The target was the type III-A CRISPR-associated protein Csm2 from Prevotellaceae.

Target sequence: MTPKEIREKARRMYKPIKPNWIIDKADKELPTYAEELGNELVQSGLTNSKIRSIYGEIKRIQIEDYKKCESSFFLLRPKMAYAAGREAKNLGVQLFKFFFDDAYKYVNDEKTFKNFCNLIEAVLAYHKAYGGEEN

Starting nanobody, numbered sequentially along the chain: QVQLVESGGGLVQAGGSLRLSCTASGRLSDRVVMAWFRQAPGKEREFLATVEAEYGSTYYMDSVKGRFTISRDKGKNTVYLQMDSLKPEDTAVYYCTALDYSGPRRRYWGQGTQVTVSS

A model of the two together, with the target as the first chain:
Amino acid sequence: MTPKEIREKARRMYKPIKPNWIIDKADKELPTYAEELGNELVQSGLTNSKIRSIYGEIKRIQIEDYKKCESSFFLLRPKMAYAAGREAKNLGVQLFKFFFDDAYKYVNDEKTFKNFCNLIEAVLAYHKAYGGEEN
Amino acid sequence: QVQLVESGGGLVQAGGSLRLSCTASGRLSDRVVMAWFRQAPGKEREFLATVEAEYGSTYYMDSVKGRFTISRDKGKNTVYLQMDSLKPEDTAVYYCTALDYSGPRRRYWGQGTQVTVSS
């Protein structure tokens, strides 16, 4: 498959988040969504090494306080685009990019960033639980 | 630099309808999320509905789904909230917001417009 065909497949596979999980708070549907997406990411070939840079930066912003690191948050989007460009033929990375971009657009303060982190962490926890590999 | 101005609020009887509009003065990018919130007296601000500009995707909270419709007129930098089958519990100050996520994030809030639904 070409990179374009893989990206189109990822788009069709991607199930949108519910924006209230970022804007407001988690609800009872969030864990089921995270489990389904986490498993789909494993089956699609996502490995931890392929997203290590972007996830590491998300964790750094979380630890160092969102208010202090707002500019670093804005730069996550080009960082995600770079990771996806390097892995243009990896369906799992393309799928993760759709998920990241969907969640990213609703973040504008400490509360919404915390909710964003919680969602990302839930998905990646299930990715690990379903056998997501380091490499 | 961007100001949001809501209009269309007022007094309406239960079962009635109102159409709120919110117009942005100034430039918003194609990467913007517009949303409606409300705040009833003594309650926290409640998220209601959102539309993202890039693809036109909409989302509604269960409390308003099927009764409220969010829409956007790209050419006029305006977002609308059509409110049908209004209930007394819909009485609140309604706020529109715009979040421009194209670079440095900037969220803008309108001043609010009062909606009062009498029984």

All structures and effects described here came from model predictions, and none was tested by experiment.

## Candidate 1: position 105

Isoleucine in place of the binder's Arg105, in CDR3, left predicted binding about the same. Arginine had packed against the target's Phe73, Phe74, Tyr104 and Val107 and hydrogen-bonded to the backbone of the last two. Isoleucine, whose side chain cannot form such bonds, lay against the target's Tyr104 and Lys105 in a shifted pose. New contacts, including a backbone hydrogen bond between the binder's Tyr101 and the target's Arg77, may have offset the losses. The starting design remained the parent sequence.

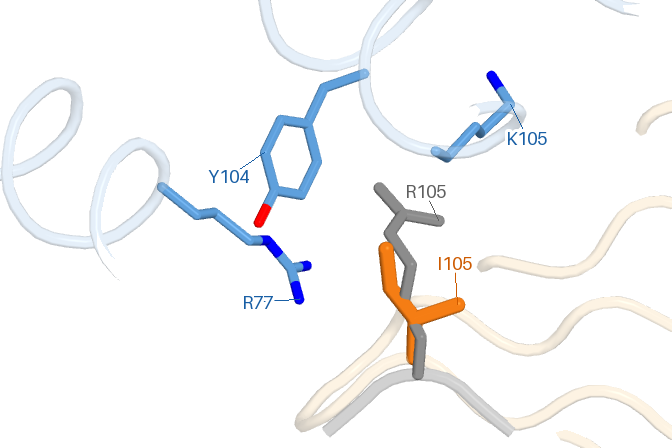
Isoleucine in place of Arg105 near the target's Arg77, Tyr104 and Lys105, with the old binder laid onto the new pose (old side chain gray, new orange, target residues blue). Each close-up shows one of several predicted models, with close polar atoms joined by dashes; the text follows the consensus of the predictions, so the two can differ.

## Candidate 2: position 104

Valine in place of the binder's Pro104, also in CDR3, was predicted to weaken binding and was not kept. Both residues rested on the target's Phe74, so the contacts did not explain the loss. Proline restricts the backbone and may have helped hold the loop in shape.

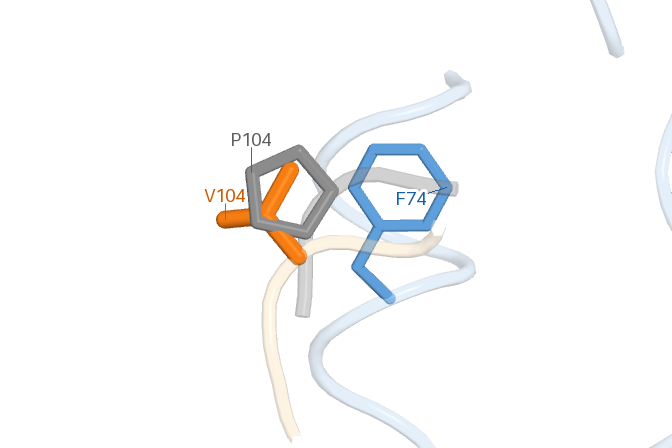
Valine in place of Pro104 beside the target's Phe74.

## Candidate 3: position 99

With isoleucine in place of Leu99 in CDR3, the binder suffered a large predicted loss, and the edit was dropped. Leucine had packed against the target's Tyr106 and Asn108, whereas isoleucine only grazed these residues and Lys105. The two side chains are isomers, but isoleucine branches closer to the backbone, which probably suited this surface poorly.

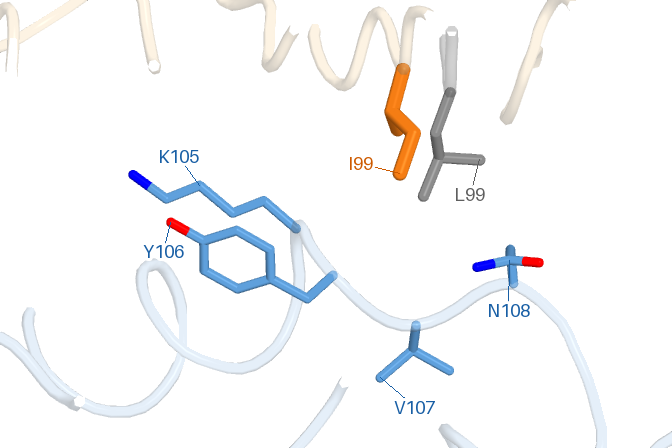
Isoleucine in place of Leu99, with the target's Lys105, Tyr106, Val107 and Asn108.

## Candidate 4: position 52

Aspartate in place of the binder's Glu52, in CDR2, brought a predicted gain. It preserved the salt bridge to the target's Lys105 and also packed against that lysine. Shorter by one methylene group, aspartate may have presented the same charge with a closer fit and less flexibility. This candidate became the parent sequence.

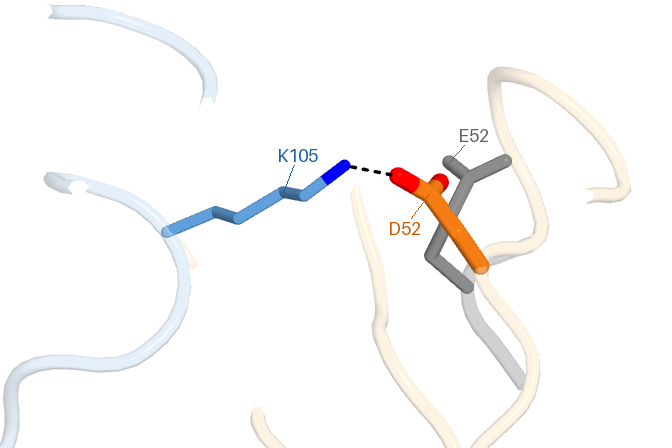
Aspartate in place of Glu52 beside the target's Lys105.

## Candidate 5: positions 53, 57, 106 and 107

This candidate carried glycine in place of Ala53 and arginine in place of Ser57 in CDR2, with tyrosine in place of Arg106 and glutamine in place of Arg107 in CDR3. Together they were predicted to strengthen binding.

Ser57 had made no lasting contact, but arginine reached the target's Pro16 and formed a salt bridge with its Asp102, despite lying near the positive Lys105. Gln107 still packed against the target's Asn108, without the earlier hydrogen bond, and the binder's Arg105 lost contact with the target's Phe73. Binder positions 53 and 106 had no steady partner before or after. The new salt bridge was a plausible contributor, but this comparison could not divide the credit. All four edits joined Asp52 in the parent sequence.

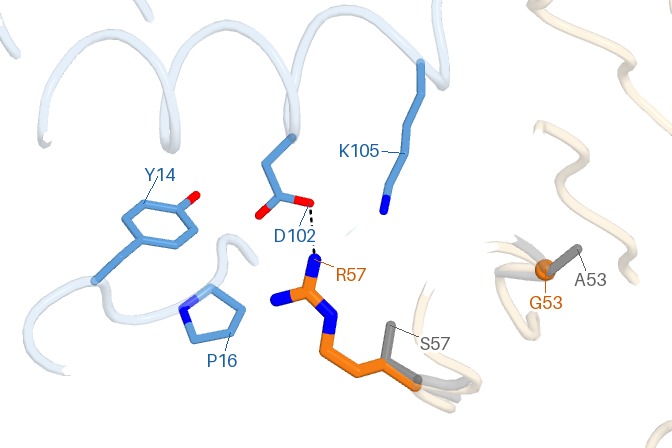
Arginine in place of Ser57 and glycine in place of Ala53, with the target's Tyr14, Pro16, Asp102 and Lys105.

## Candidate 6: position 56

Predicted binding was essentially unchanged by aspartate in place of the binder's Gly56, in CDR2. Neither residue held a contact with the target, so the added charge apparently found nothing to attract or repel. Glycine stayed.

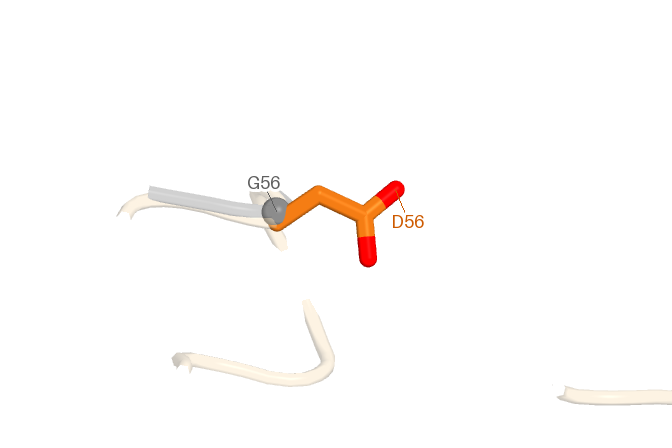
Aspartate in place of Gly56, with no target residue close enough to be drawn.

## Candidate 7: position 59

Aspartate in place of the binder's Tyr59, in CDR2, produced a predicted loss. Tyrosine had lain across the target's Lys18, Pro19 and Asn20 and hydrogen-bonded to Asn20. Aspartate retained only the Pro19 contact and made no salt bridge with Lys18, suggesting that a broad side chain mattered more here than a complementary charge. The edit was discarded.

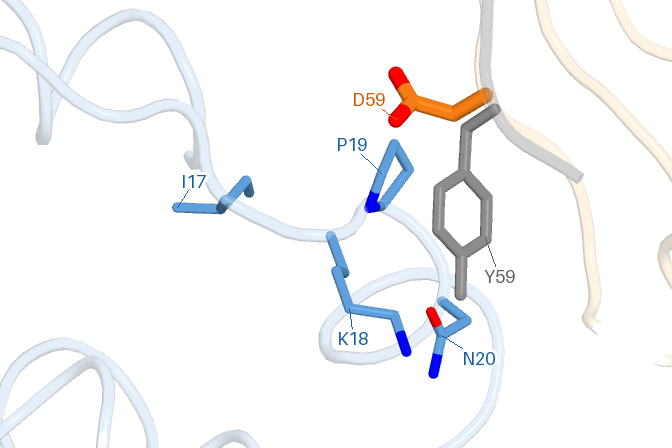
Aspartate in place of Tyr59, with the target's Ile17, Lys18, Pro19 and Asn20.

## Candidate 8: position 101

Phenylalanine in place of the binder's Tyr101, in CDR3, made no clear difference to predicted binding. The ring still packed against the target's Lys105, so the hydroxyl appeared dispensable. A backbone hydrogen bond to the target's Arg77 formed, and the binder's Arg105 regained the target's Phe73, without evident benefit. The parent sequence kept tyrosine.

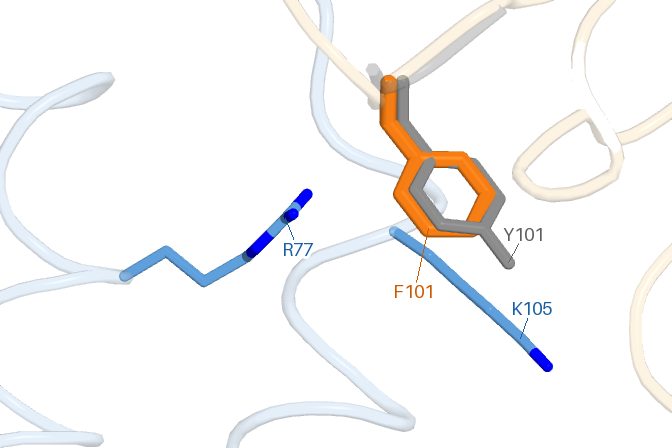
Phenylalanine in place of Tyr101, with the target's Arg77 and Lys105.

## Candidate 9: positions 33, 52, 55 and 59

The binder received aspartate in place of Val33 in CDR1, plus isoleucine in place of Asp52, glutamine in place of Tyr55 and tryptophan in place of Tyr59 in CDR2. A large predicted loss followed, and none was kept.

The binder could not be placed reliably, leaving only the old contacts to interpret. Val33 had packed against the target's Lys105 and Tyr106, Asp52 had paired with that lysine, and Tyr55 had merely brushed it. Tyr59 had covered the target's Lys18 to Asn20. Putting a charge at a packing site while removing one from a salt bridge could have been costly, but no single edit could be blamed.

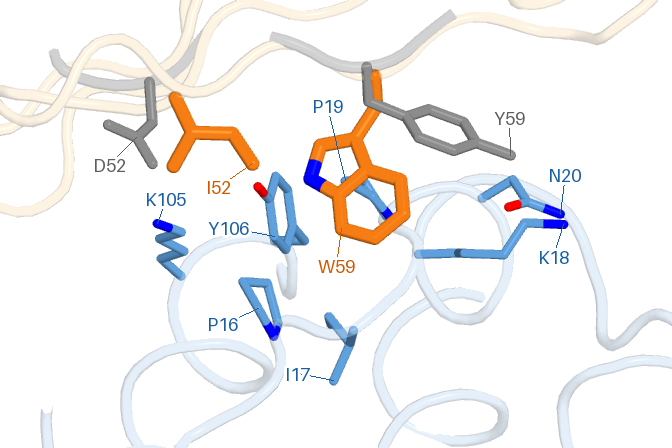
Tryptophan in place of Tyr59 and isoleucine in place of Asp52, laid onto the earlier pose, with the target's Pro16 to Asn20, Lys105 and Tyr106.

## Candidate 10: positions 50, 55, 57 and 105

Valine in place of Thr50, phenylalanine in place of Tyr55 and asparagine in place of Arg57, all in CDR2, were combined with isoleucine in place of Arg105 in CDR3. The set was predicted to weaken binding greatly and was rejected.

The model found no dependable binding arrangement. The edits altered the residue resting on the target's Pro19 and removed both the charge that paired with its Asp102 and the hydrogen-bond donor to its Tyr104 and Val107 backbone. Ile105 alone had been tolerated in the starting design, but that did not guarantee tolerance alongside other changes.

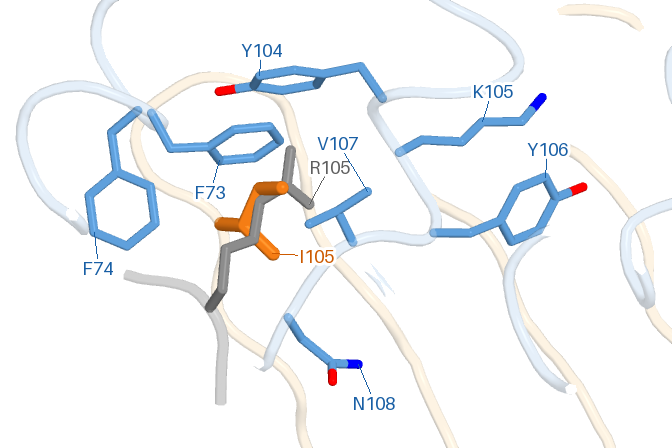
Isoleucine in place of Arg105, with the target's Phe73, Phe74 and Tyr104 to Asn108.

## Candidate 11: positions 31, 32, 105 and 107

In CDR1, leucine in place of Arg31 and threonine in place of Val32 accompanied two CDR3 edits, histidine in place of Arg105 and glutamate in place of Gln107. The predicted loss was large, and the parent sequence stood.

Leu31 removed a close approach of like charges but scarcely reached the target's Arg77, against which arginine had packed. Position 32 still had no steady partner. His105 retained none of arginine's packing or hydrogen bonds, and Glu107 only skimmed the target's Asn108. In the binder's framework, Phe37 lost contact with the target's Ile23, and Phe47 with its Asn20. This widespread loosening probably outweighed any relief of repulsion.

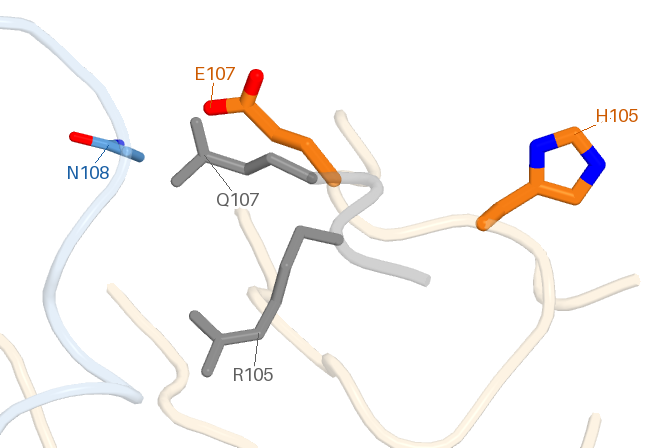
Histidine in place of Arg105 and glutamate in place of Gln107 near the target's Asn108, with the old binder laid onto the new pose.

## Candidate 12: positions 50, 52, 99 and 107

Isoleucine in place of Thr50 and asparagine in place of Asp52 in CDR2 came with glycine in place of Leu99 and alanine in place of Gln107 in CDR3. Predicted binding fell sharply, and all four were dropped.

The position of the binder became uncertain. Asparagine lacked the charge that had paired with the target's Lys105, while glycine and alanine stripped away side chains that had covered its Tyr106 and Asn108. Isoleucine added bulk where threonine had met the target's Pro19. Any of these could have contributed.

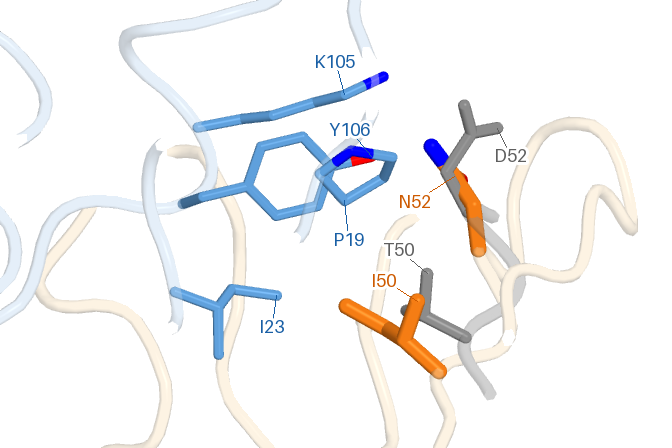
Isoleucine in place of Thr50 and asparagine in place of Asp52, with the target's Pro19, Ile23, Lys105 and Tyr106.

## Candidate 13: position 52

Glutamine in place of the binder's Asp52 was predicted to weaken binding and was set aside. It packed against the target's Lys105 and hydrogen-bonded to both Lys105 and Tyr106, but the salt bridge was gone. Additional neutral contacts apparently could not replace the charge pair.

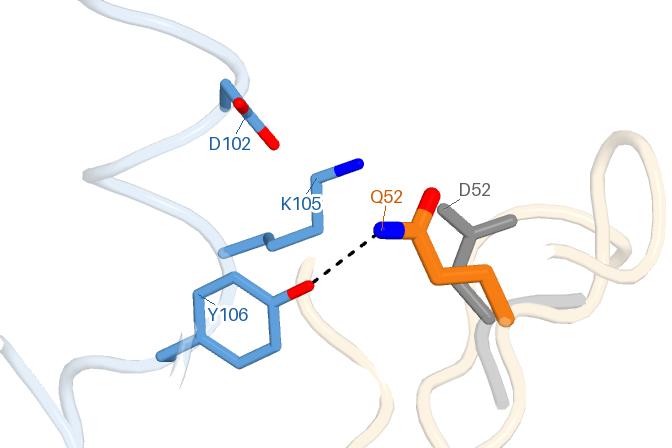
Glutamine in place of Asp52, with the target's Asp102, Lys105 and Tyr106.

## Candidate 14: position 33

A predicted loss resulted from methionine in place of the binder's Val33, in CDR1. Valine had packed against the target's Lys105 and Tyr106, while methionine met only Tyr106. The longer, more flexible side chain probably fitted less well, even though the binder's Arg105 picked up contacts elsewhere. Valine was retained.

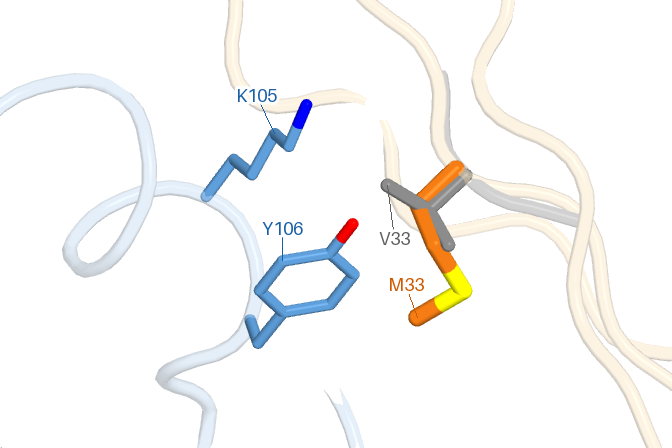
Methionine in place of Val33, with the target's Lys105 and Tyr106.

## Candidate 15: position 52

Arginine in place of the binder's Asp52 caused a large predicted loss and was not carried forward. It formed a salt bridge with the target's Asp102 and a hydrogen bond with its Tyr106, but set a positive charge against Lys105. The binder's Val33 also lost that lysine, and Thr50 lost the target's Pro19. Repulsion and added bulk likely explained why reversing the charge fared worse than neutralizing it.

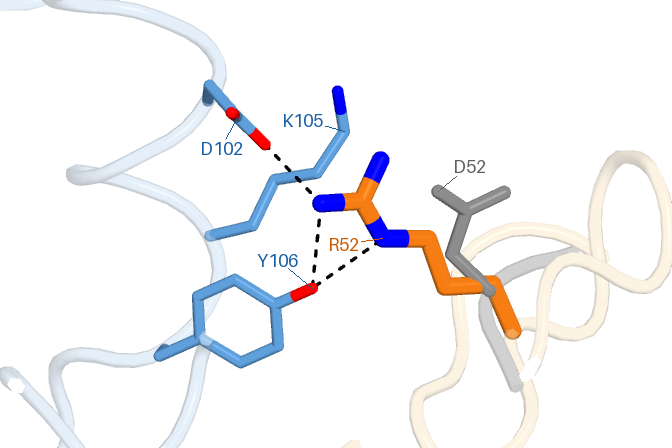
Arginine in place of Asp52, with the target's Asp102, Lys105 and Tyr106.

## Candidate 16: position 57

Leucine in place of the binder's Arg57 was predicted to weaken binding, so arginine stayed. Leucine hardly reached the target's Pro16 and could not pair with its Asp102. This single edit suggested that arginine's salt bridge and packing were worth the cost of sitting near the target's Lys105.

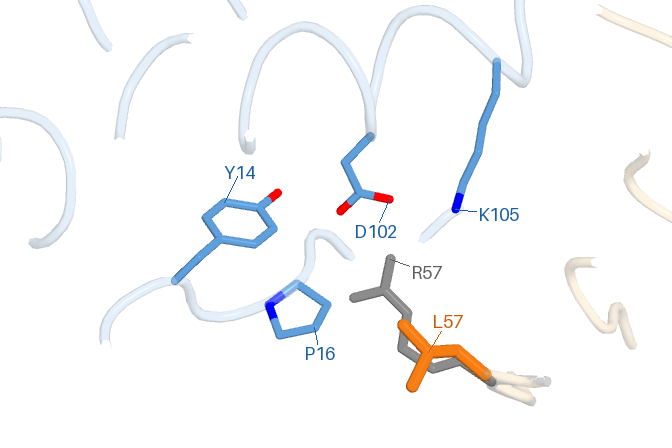
Leucine in place of Arg57, with the target's Tyr14, Pro16, Asp102 and Lys105.

## Candidate 17: position 59

Glycine in place of the binder's Tyr59 gave a large predicted loss and was discarded. With no side chain left to cover the target's Lys18, Pro19 and Asn20, no convincing complex emerged. Together with the milder loss from aspartate, this pointed to tyrosine as an anchor, although glycine's flexibility may also have unsettled CDR2.

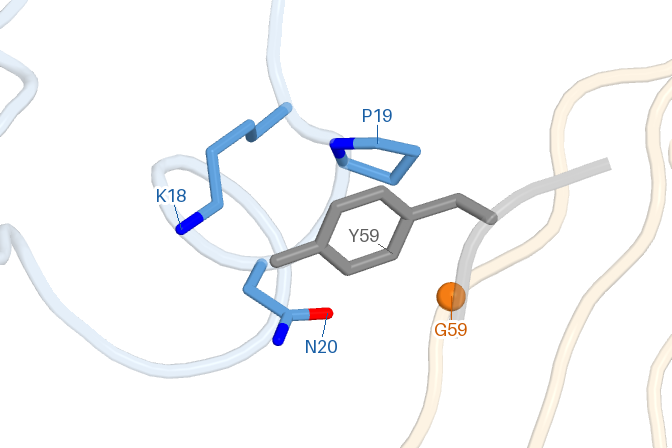
Glycine in place of Tyr59, with the target's Lys18, Pro19 and Asn20.

## The final design and the target's preferences

Candidate 5 was the best design overall, carrying Asp52, Gly53, Arg57, Tyr106 and Gln107. It had a confidently modelled interface and a large predicted gain over the starting nanobody.

Final sequence: QVQLVESGGGLVQAGGSLRLSCTASGRLSDRVVMAWFRQAPGKEREFLATVDGEYGRTYYMDSVKGRFTISRDKGKNTVYLQMDSLKPEDTAVYYCTALDYSGPRYQYWGQGTQVTVSS

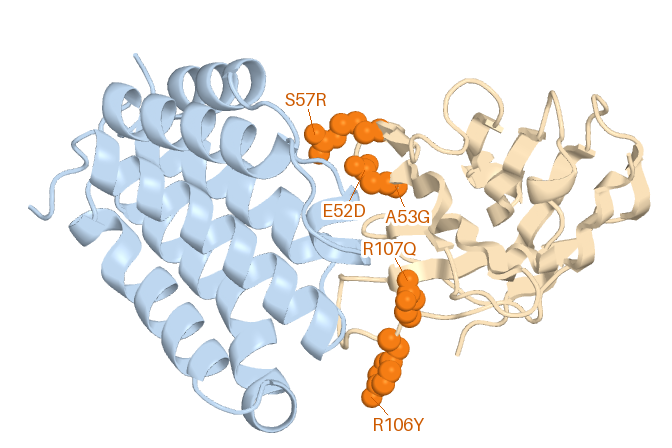
The final complex, with the target pale blue, the binder pale orange and side chains that differ from the start as orange spheres.

The predictions favored matched charges in CDR2: a short acidic side chain at binder position 52 for the target's Lys105, and arginine at 57 for its Asp102. They also favored tyrosine at 59 across the target's Lys18 to Asn20, compact valine at 33 and leucine at 99 against its Tyr106, and proline at 104 on its Phe74. The binder's framework residues Phe37, Phe47 and Met61 packed around the target's Asn20 and Ile23 but were never varied.

Binder position 101 accepted either aromatic ring tried, 56 accepted aspartate, and 105 accepted isoleucine as a lone edit in the starting design. The predictions argued against a neutral or positive residue at 52, a small one at 59, a changed hydrophobic shape at 33 or 99, and disturbing several established contacts at once.